# Varying a nanobody against a bacterial carrier protein

The target is a bacterial carrier domain-containing protein.

Target sequence: MNEKLRNIFASVLDIPLEEVTDELAYGQHDKWDSMSHMMLIADIESNFDIMIDTDDIIDMSSFAKAQEIVAKYESE

Starting nanobody, numbered sequentially: QLQLVESGGGLVQAGGSMRLSCAASGTIAQATVGWHRQAPGKQRELVAKIYGGRIRYDDSVKGRFTISRDNTKNTVYLQMNSLKVEDTAVYYCAAVSYGDWPRLYWGQGTQVTVSS

Backbone model:
């Protein structure tokens, strides 16, 4: 989960893997804007085969938060 | 700022079909739009969402419901076929759109009642 999600963040935001830390947050990094945020959601959904609820789209404001949210949706 | 108005709900017999519309006051071409429903005494649940060409359905409605979007009318549709009594709920349209940080907008809801 964590490494798969880290790779998605690095790829979508076009940043090095080492910059995807738990502290990575919207407003802290120029590459994370509203457009790249929606691309993050879409790629996460495709790679994990899940449907992220609209409240969780808004709440996913950091890599740490993204890990918590995706864990909610992972089956088994 | 963005307003959503649902329409098309009503009473339908089990096995029947119904089409819901969600008209937006502005462009939704770049928005994620979802249909949620809330049955009496239950939590609101997302049943379908569309973002660009990407569509997702809850397992309970796959094969029966179809979400679509007409960007020229700023409208999202939910075609509901093979309706069951358990589909009875208030159906809400929600949109997550750009401009600022993504923002969530809700419609007022439209009642769908499926009778046996």
């Amino acid at each position: 989960m964590n490494e798969k999600l880290r790779n998605i963040f690095a790829s979508v935001l076009d940043i090095p893997l080492e910059e995807v830390t738990d502290e990575l947050a919207y407003g802290q990094h120029d590459k994370w804007d509203s457009m790249s945020h929606m691309m993050l959601i879409a790629d996460i959904e495709s790679n994990f085969d899940i449907m992220i609820d609209t409240d969780d789209i808004i709440d996913m404001s950091s890599f740490a938060k993204a890990q918590e949210i995706v864990a909610k949706y992972e089956s088994e | 700022q963005l307003q959503l108005v649902e329409s098309g709900g009503g009473l339908v017999q089990a096995g029947g079909s119904m089409r819901l519309s969600c008209a937006a006051s502005g462009t939704i071409a770049q928005a994620t739009v979802g249909w949620h429903r809330q049955a009496p005494g239950k939590q609101r649940e997302l049943v379908a969402k569309i973002y660009g060409g990407r569509i997702r359905y809850d397992d309970s409605v796959k094969g029966r419901f179809t979400i679509s979007r007409d960007n020229t009318k700023n409208t999202v549709y939910l075609q509901m076929n093979s309706l069951k009594v358990e589909d009875t709920a208030v159906y809400y349209c929600a949109a997550v759109s750009y401009g600022d940080w993504p923002r969530l907008y809700w419609g007022q809801g439209t009642q769908v009642t499926v009778s046996s």

All structures and effects here are computed, and none is confirmed by experiment.

## 1. Y51→R and Y98→F

The binder's Y51, in CDR2, rests against target M38 and A42, while Y98 in CDR3 meets target S34, M35 and M38. With both mutations, predicted affinity is lower, so the start remains the running best. The candidate's placement is too uncertain for contacts to explain why.

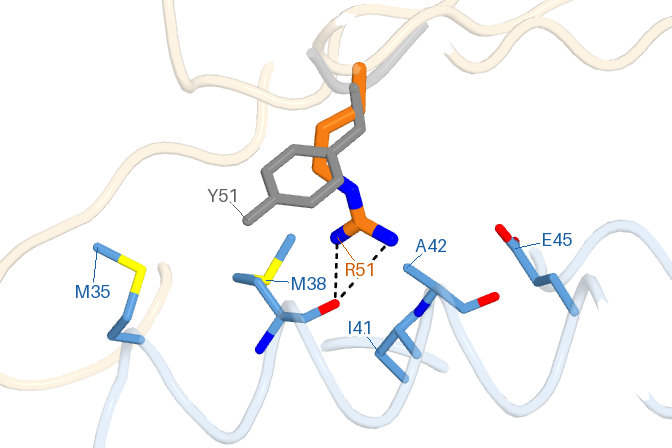
Y51→R near target M38, A42 and E45, with the old side chain gray, the new one orange and target residues blue. Each close-up shows one of several predicted models, with close polar atoms joined by dashes; the text follows the consensus of the predictions, so the two can differ.

## 2. R56→M and W101→P

R56 in CDR2 touches target E45 and M51, hydrogen-bonds to the E45 backbone and forms a salt bridge with D49. W101 in CDR3 lies against target Y26, H37 and S61. Computed binding goes up sharply, making this the running best.

M56 keeps the packing without the polar links, P101 has no steady contact, and binder R54 shifts its salt bridge from target D43 to E45. Proline may favor a useful loop shape, though neither mutation is tested alone.

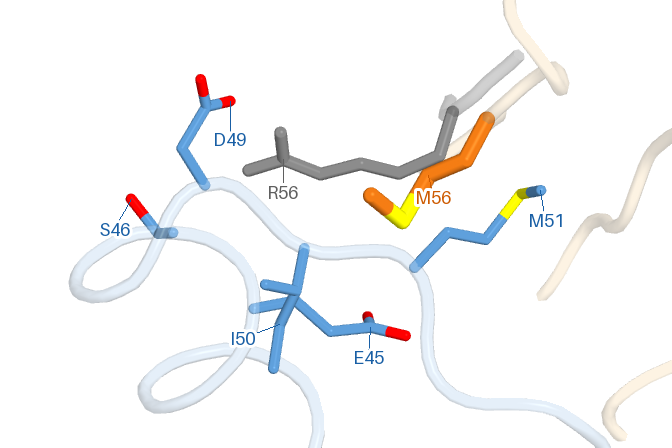
R56→M beside target E45, D49 and M51.

## 3. M56→T and L104→F

Binder M56 lies along target E45 and M51, and L104 in CDR3 contacts target T54, D55 and I58. The pair is expected to hurt greatly and is dropped. No reliable arrangement emerges; threonine may be too short, or phenylalanine too bulky.

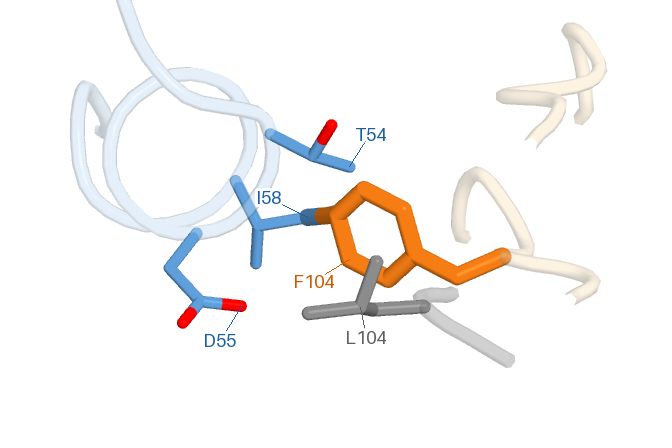
L104→F beside target T54, D55 and I58.

## 4. K49→Y and G99→T

K49 in CDR2 forms a salt bridge with target E45, touches M51 and hydrogen-bonds to the I52 backbone. G99 in CDR3 makes a backbone hydrogen bond to target Y26. This candidate is predicted to bind far worse and is set aside. Its geometry is uncertain, but tyrosine cannot supply lysine's positive charge, a plausible cost.

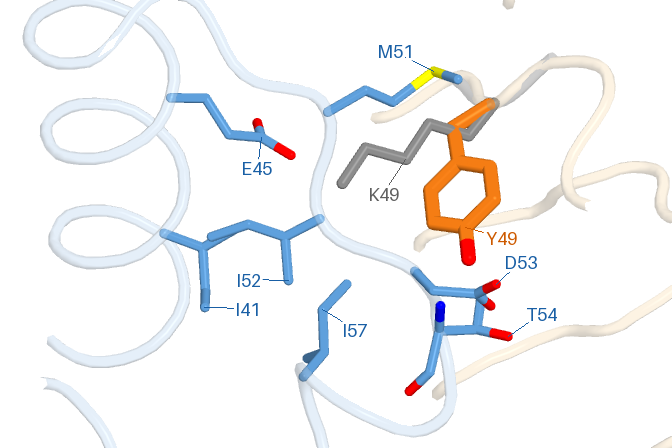
K49→Y, overlaid on the earlier design's pose, near target E45, M51 and I52.

## 5. V96→S and P102→M

In CDR3, V96 sits against target T54, I57 and I58, and P102 against target Y26. Predicted affinity is much lower, and the running best stands. The complex is not reliably placed. Serine may suit the largely nonpolar patch poorly, and losing proline may loosen the loop.

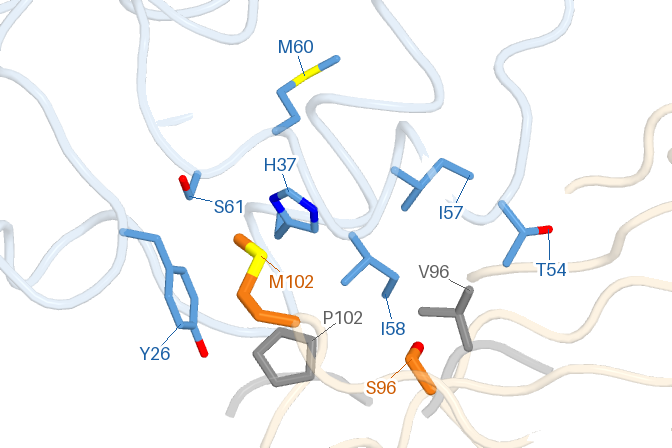
P102→M and V96→S near target Y26, T54, I57 and I58.

## 6. R54→H and V96→F

R54 in CDR2 leans on target A42 and pairs with the charge of E45, while binder V96 meets target T54, I57 and I58. Computed binding goes down steeply, so neither mutation stays. Without a dependable structure, the loss of charge and crowding by phenylalanine are only possible causes.

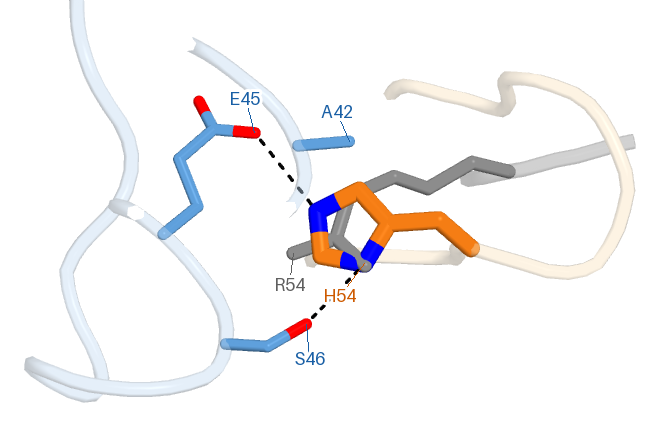
R54→H beside target A42, E45 and S46.

## 7. Y51→Q and R103→K

Binder Y51 contacts target M38, and R103 in CDR3 only grazes target I58. The candidate is predicted to bind better and becomes the running best. Q51 still meets target M38 and K103 remains peripheral, so the contacts do not explain the gain.

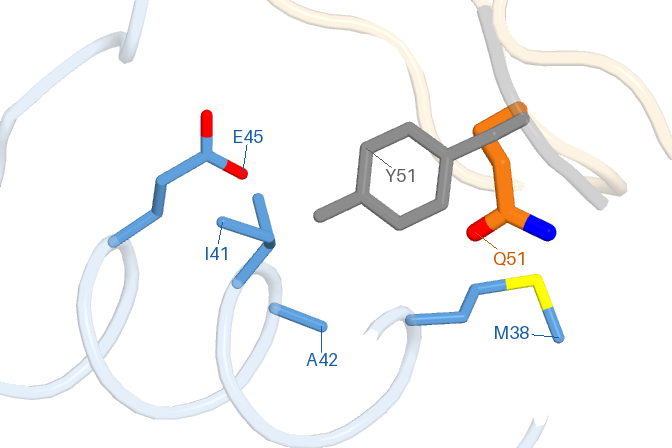
Y51→Q near target M38, I41, A42 and E45.

## 8. T32→L and M56→L

T32 in CDR1 just brushes target I57, while binder M56 covers target E45 and M51. Predicted affinity is far lower, and both mutations are discarded. L56 keeps the same partners and L32 reaches target M38 and I57, but binder V96 and Y98 lose I57. The larger residue at 32 may displace CDR3.

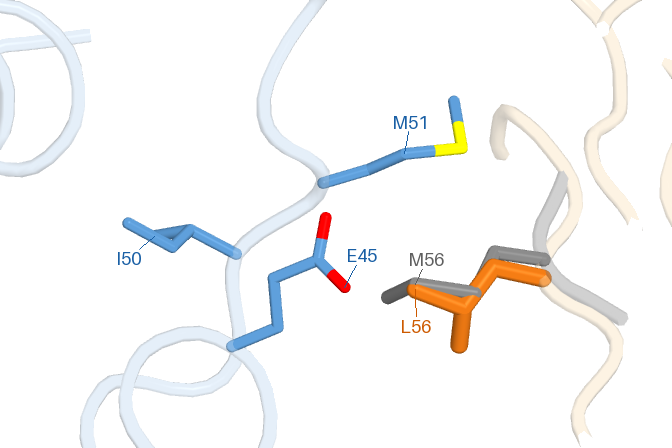
M56→L beside target E45, I50 and M51.

## 9. M56→R and V96→I

Binder M56 touches target E45 and M51, and binder V96 touches target T54, I57 and I58. Computed binding is about level, leaving the running best in place.

R56 regains its polar links to target E45 and D49, and I96 keeps valine's partners. Binder Y98 gains a backbone hydrogen bond to target S34 but leaves H37 and I57, so gains and losses may cancel.

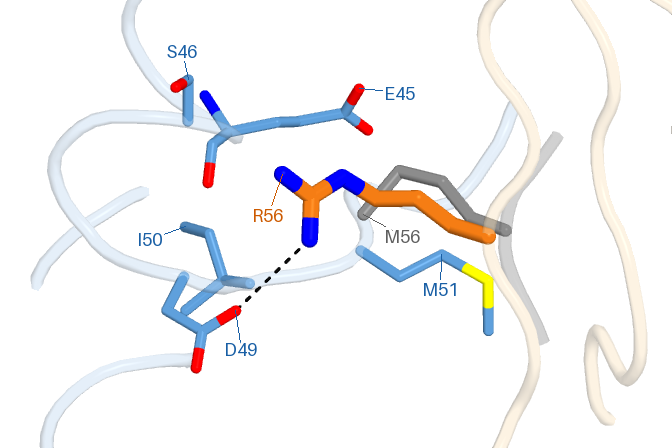
M56→R beside target E45, D49 and M51.

## 10. Y98→F and D100→S

In CDR3, Y98 lies across target H37, M38 and I57, while D100 skims target Y26. Together the mutations are expected to hurt badly and are not kept. F98 retains those contacts and adds target S34, while S100 has no lasting partner. The hydroxyl or the charge may matter, but the contacts hardly explain so large a drop.

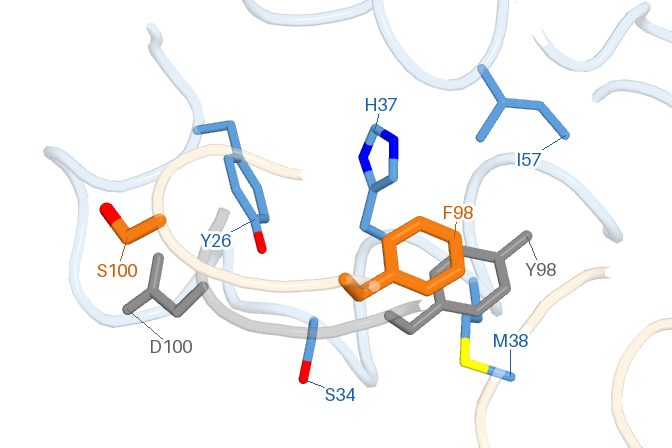
Y98→F and D100→S near target Y26, S34, H37, M38 and I57.

## 11. Y98→K and K103→E

The ring of binder Y98 meets target H37, M38 and I57, and binder K103 scarcely reaches target I58. Computed binding goes down a long way, and the running best holds.

K98 trades the ring's packing for a backbone hydrogen bond to target S34, E103 stays marginal, and binder G99 loses its bond to target Y26. Lost aromatic surface is a plausible cause, though the charge reversal may contribute.

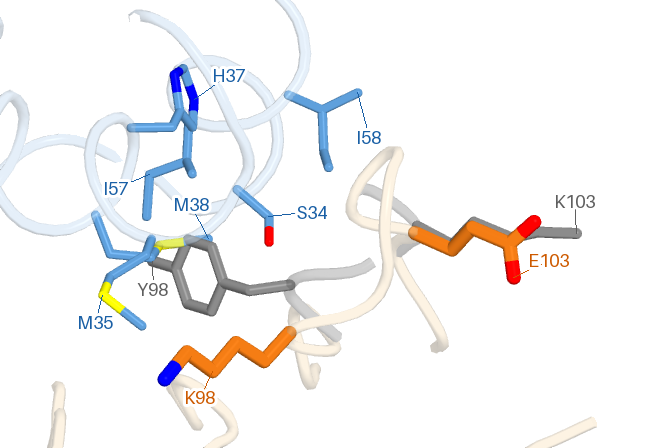
Y98→K and K103→E near target S34, H37, M38, I57 and I58.

## 12. K49→R and D58→M

Binder K49 engages target E45, M51 and the I52 backbone, while D58 in CDR2 lightly touches target M51. The candidate is predicted to bind much worse and is dropped. Its placement is unreliable. Arginine preserves the charge, so lysine's size may matter too, unless the mutation at 58 is responsible.

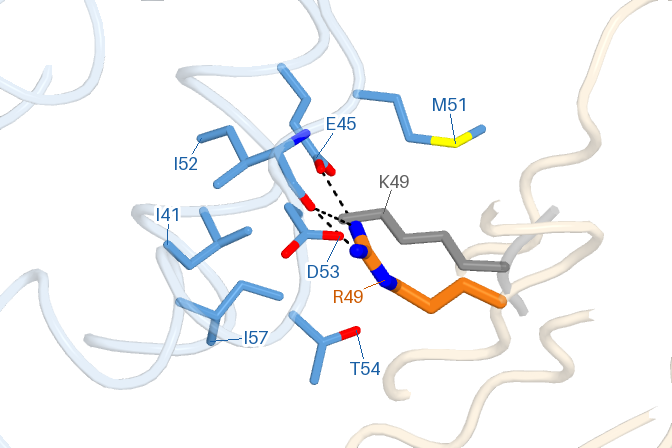
K49→R near target E45, M51 and I52.

## 13. R54→Y and P101→W

Binder R54 contacts target A42 and forms a salt bridge with E45, while binder P101 grazes target Y26. Predicted affinity is lower, so the running best is unchanged.

Y54 replaces the salt bridge with a hydrogen bond. W101 reaches target Y26 and H37, but binder G99 loses its bond to Y26. The added packing apparently fails to repay these losses.

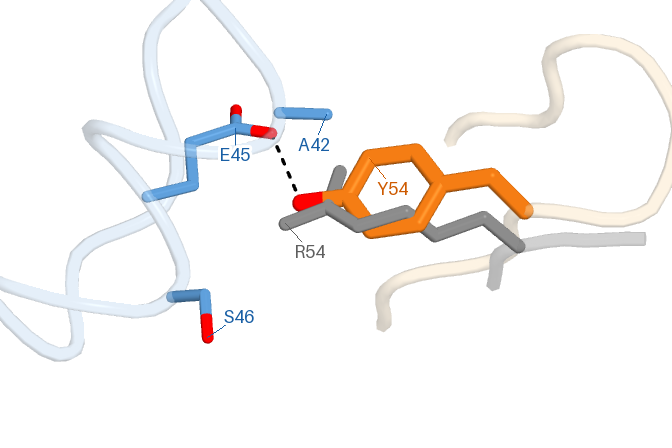
R54→Y beside target A42, E45 and S46.

## 14. K49→W and Y98→F

Binder K49 links target E45, M51 and I52, and binder Y98 covers target H37, M38 and I57. Computed binding goes down heavily, and neither mutation is retained. No trustworthy structure results. Tryptophan probably fits lysine's polar site poorly, although Y98→F also appears in other losing pairs.

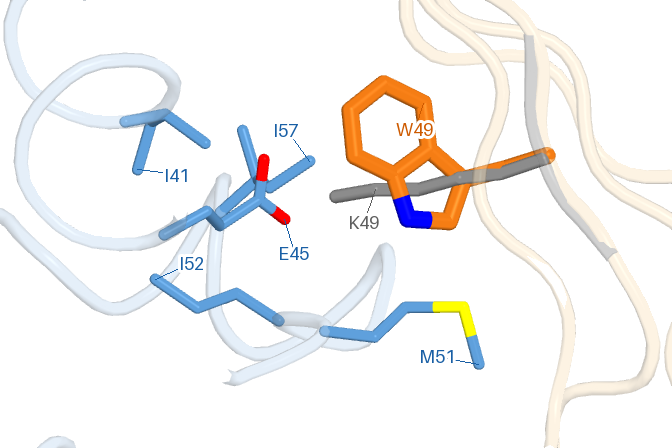
K49→W, overlaid on the earlier design's pose, near target E45, M51 and I52.

## 15. Y57→V and G99→D

Y57 in CDR2 only brushes target M51, and binder G99 has a backbone hydrogen bond to target Y26. Predicted affinity is higher, and this becomes the running best.

V57 stays marginal, and D99 gives up the bond and merely grazes target S34. Nearby, binder D58 gains contact with target M51, and binder Y98 gains a backbone hydrogen bond to target S34 while leaving H37. The benefit may therefore come indirectly, through neighboring residues.

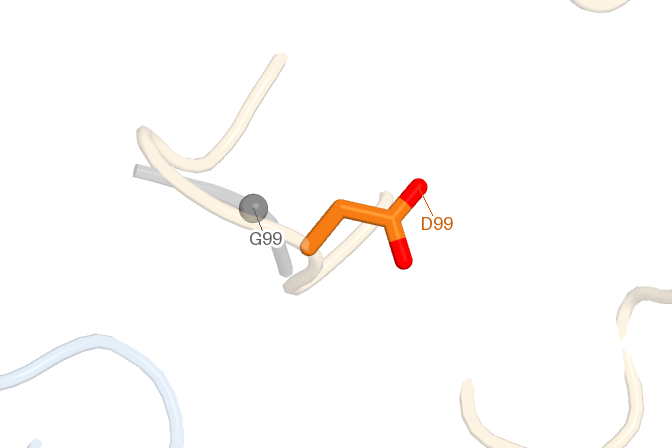
G99→D, with no target residue close enough to be drawn.

## 16. R54→L and D100→P

Binder R54 meets target A42 and E45, and binder D100 now hydrogen-bonds to target Y26. These mutations are expected to hurt severely and are left behind. L54 loses the salt bridge and hardly reaches target A42, while P100 only skims target Y26 and S34. Either lost polar link could be costly.

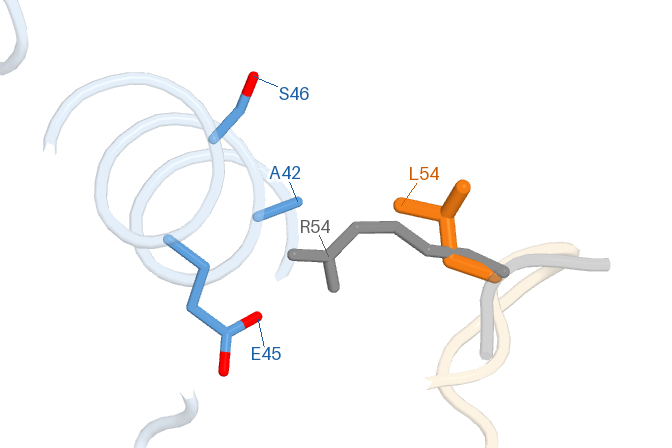
R54→L beside target A42, E45 and S46.

## 17. M56→N and Y98→R

Binder M56 contacts target E45 and M51. Binder Y98 rests on target M38 and I57, with a backbone hydrogen bond to S34. This candidate is predicted to bind worse and is not adopted.

N56 keeps only target M51. R98 adds a hydrogen bond to target S34 and touches M35, but leaves M38 and I57. The new polar contact may be a poor trade for nonpolar coverage.

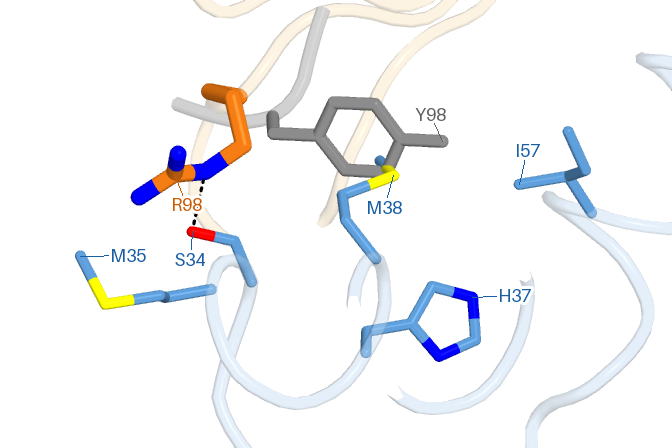
Y98→R near target S34, M35, M38 and I57.

## 18. M56→R and V96→I

The mutations of candidate 9 recur on the newer running best, where M56 still meets target E45 and M51, and V96 target T54, I57 and I58. This time computed binding goes down, and the pair is dropped.

R56 again bridges to target D49 and I96 keeps valine's partners, but binder T32 and Y98 lose target I57, and binder L104 loses target D55. The effect of a pair seems to depend on the surrounding sequence.

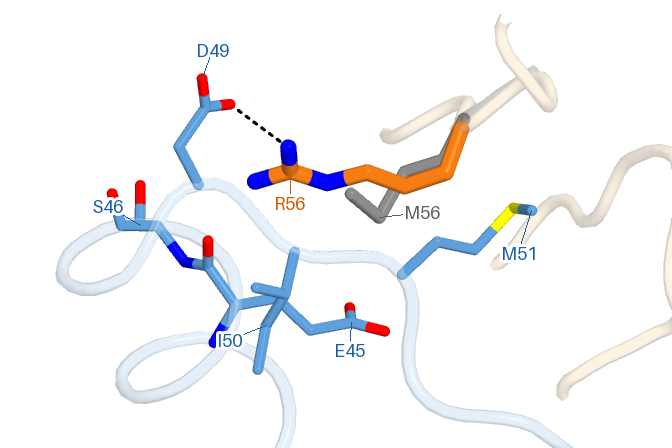
M56→R near target E45, D49 and M51.

## What the predictions favor

The overall best is candidate 15, which carries Y51→Q, R56→M, Y57→V, G99→D, W101→P and R103→K and is predicted to bind far better than the start.

Final sequence: QLQLVESGGGLVQAGGSMRLSCAASGTIAQATVGWHRQAPGKQRELVAKIQGGRIMVDDSVKGRFTISRDNTKNTVYLQMNSLKVEDTAVYYCAAVSYDDPPKLYWGQGTQVTVSS

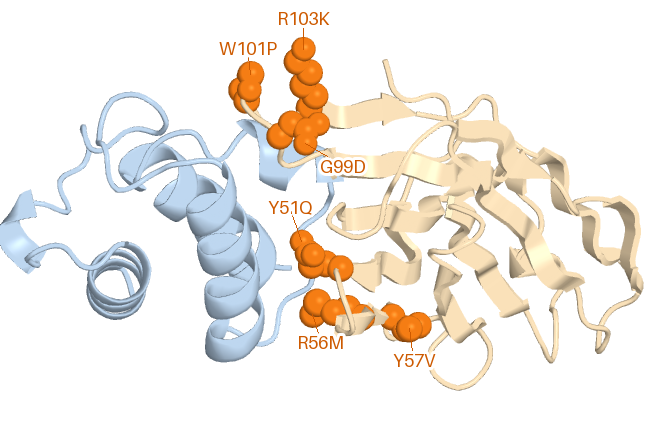
The final complex, with the target pale blue, the binder pale orange and side chains that differ from the start as orange spheres.

Because the mutations come in pairs, preferences at single positions are inferences. The predictions favor positive charge around target E45, supplied by lysine at binder position 49 and arginine at 54. Beside them, flexible methionine at 56 covers target M51, though arginine there is tolerated in one setting. The framework contributes too: H36 hydrogen-bonds to target D53 and T54, and L46 touches target M51 and D53.

In CDR3, the predictions favor modest aliphatic side chains at 96 and 104 against target T54 and I58, and tyrosine at 98 over target M38 and I57. Aspartate at 100 and prolines at 101 and 102 meet target Y26.

They argue against replacing binder K49, even with arginine, removing the charge at 54 or exchanging Y98. Extra bulk at 32, 96 or 104 also warrants caution, since it may disturb CDR3's contacts with the target's nonpolar patch around I57 and I58.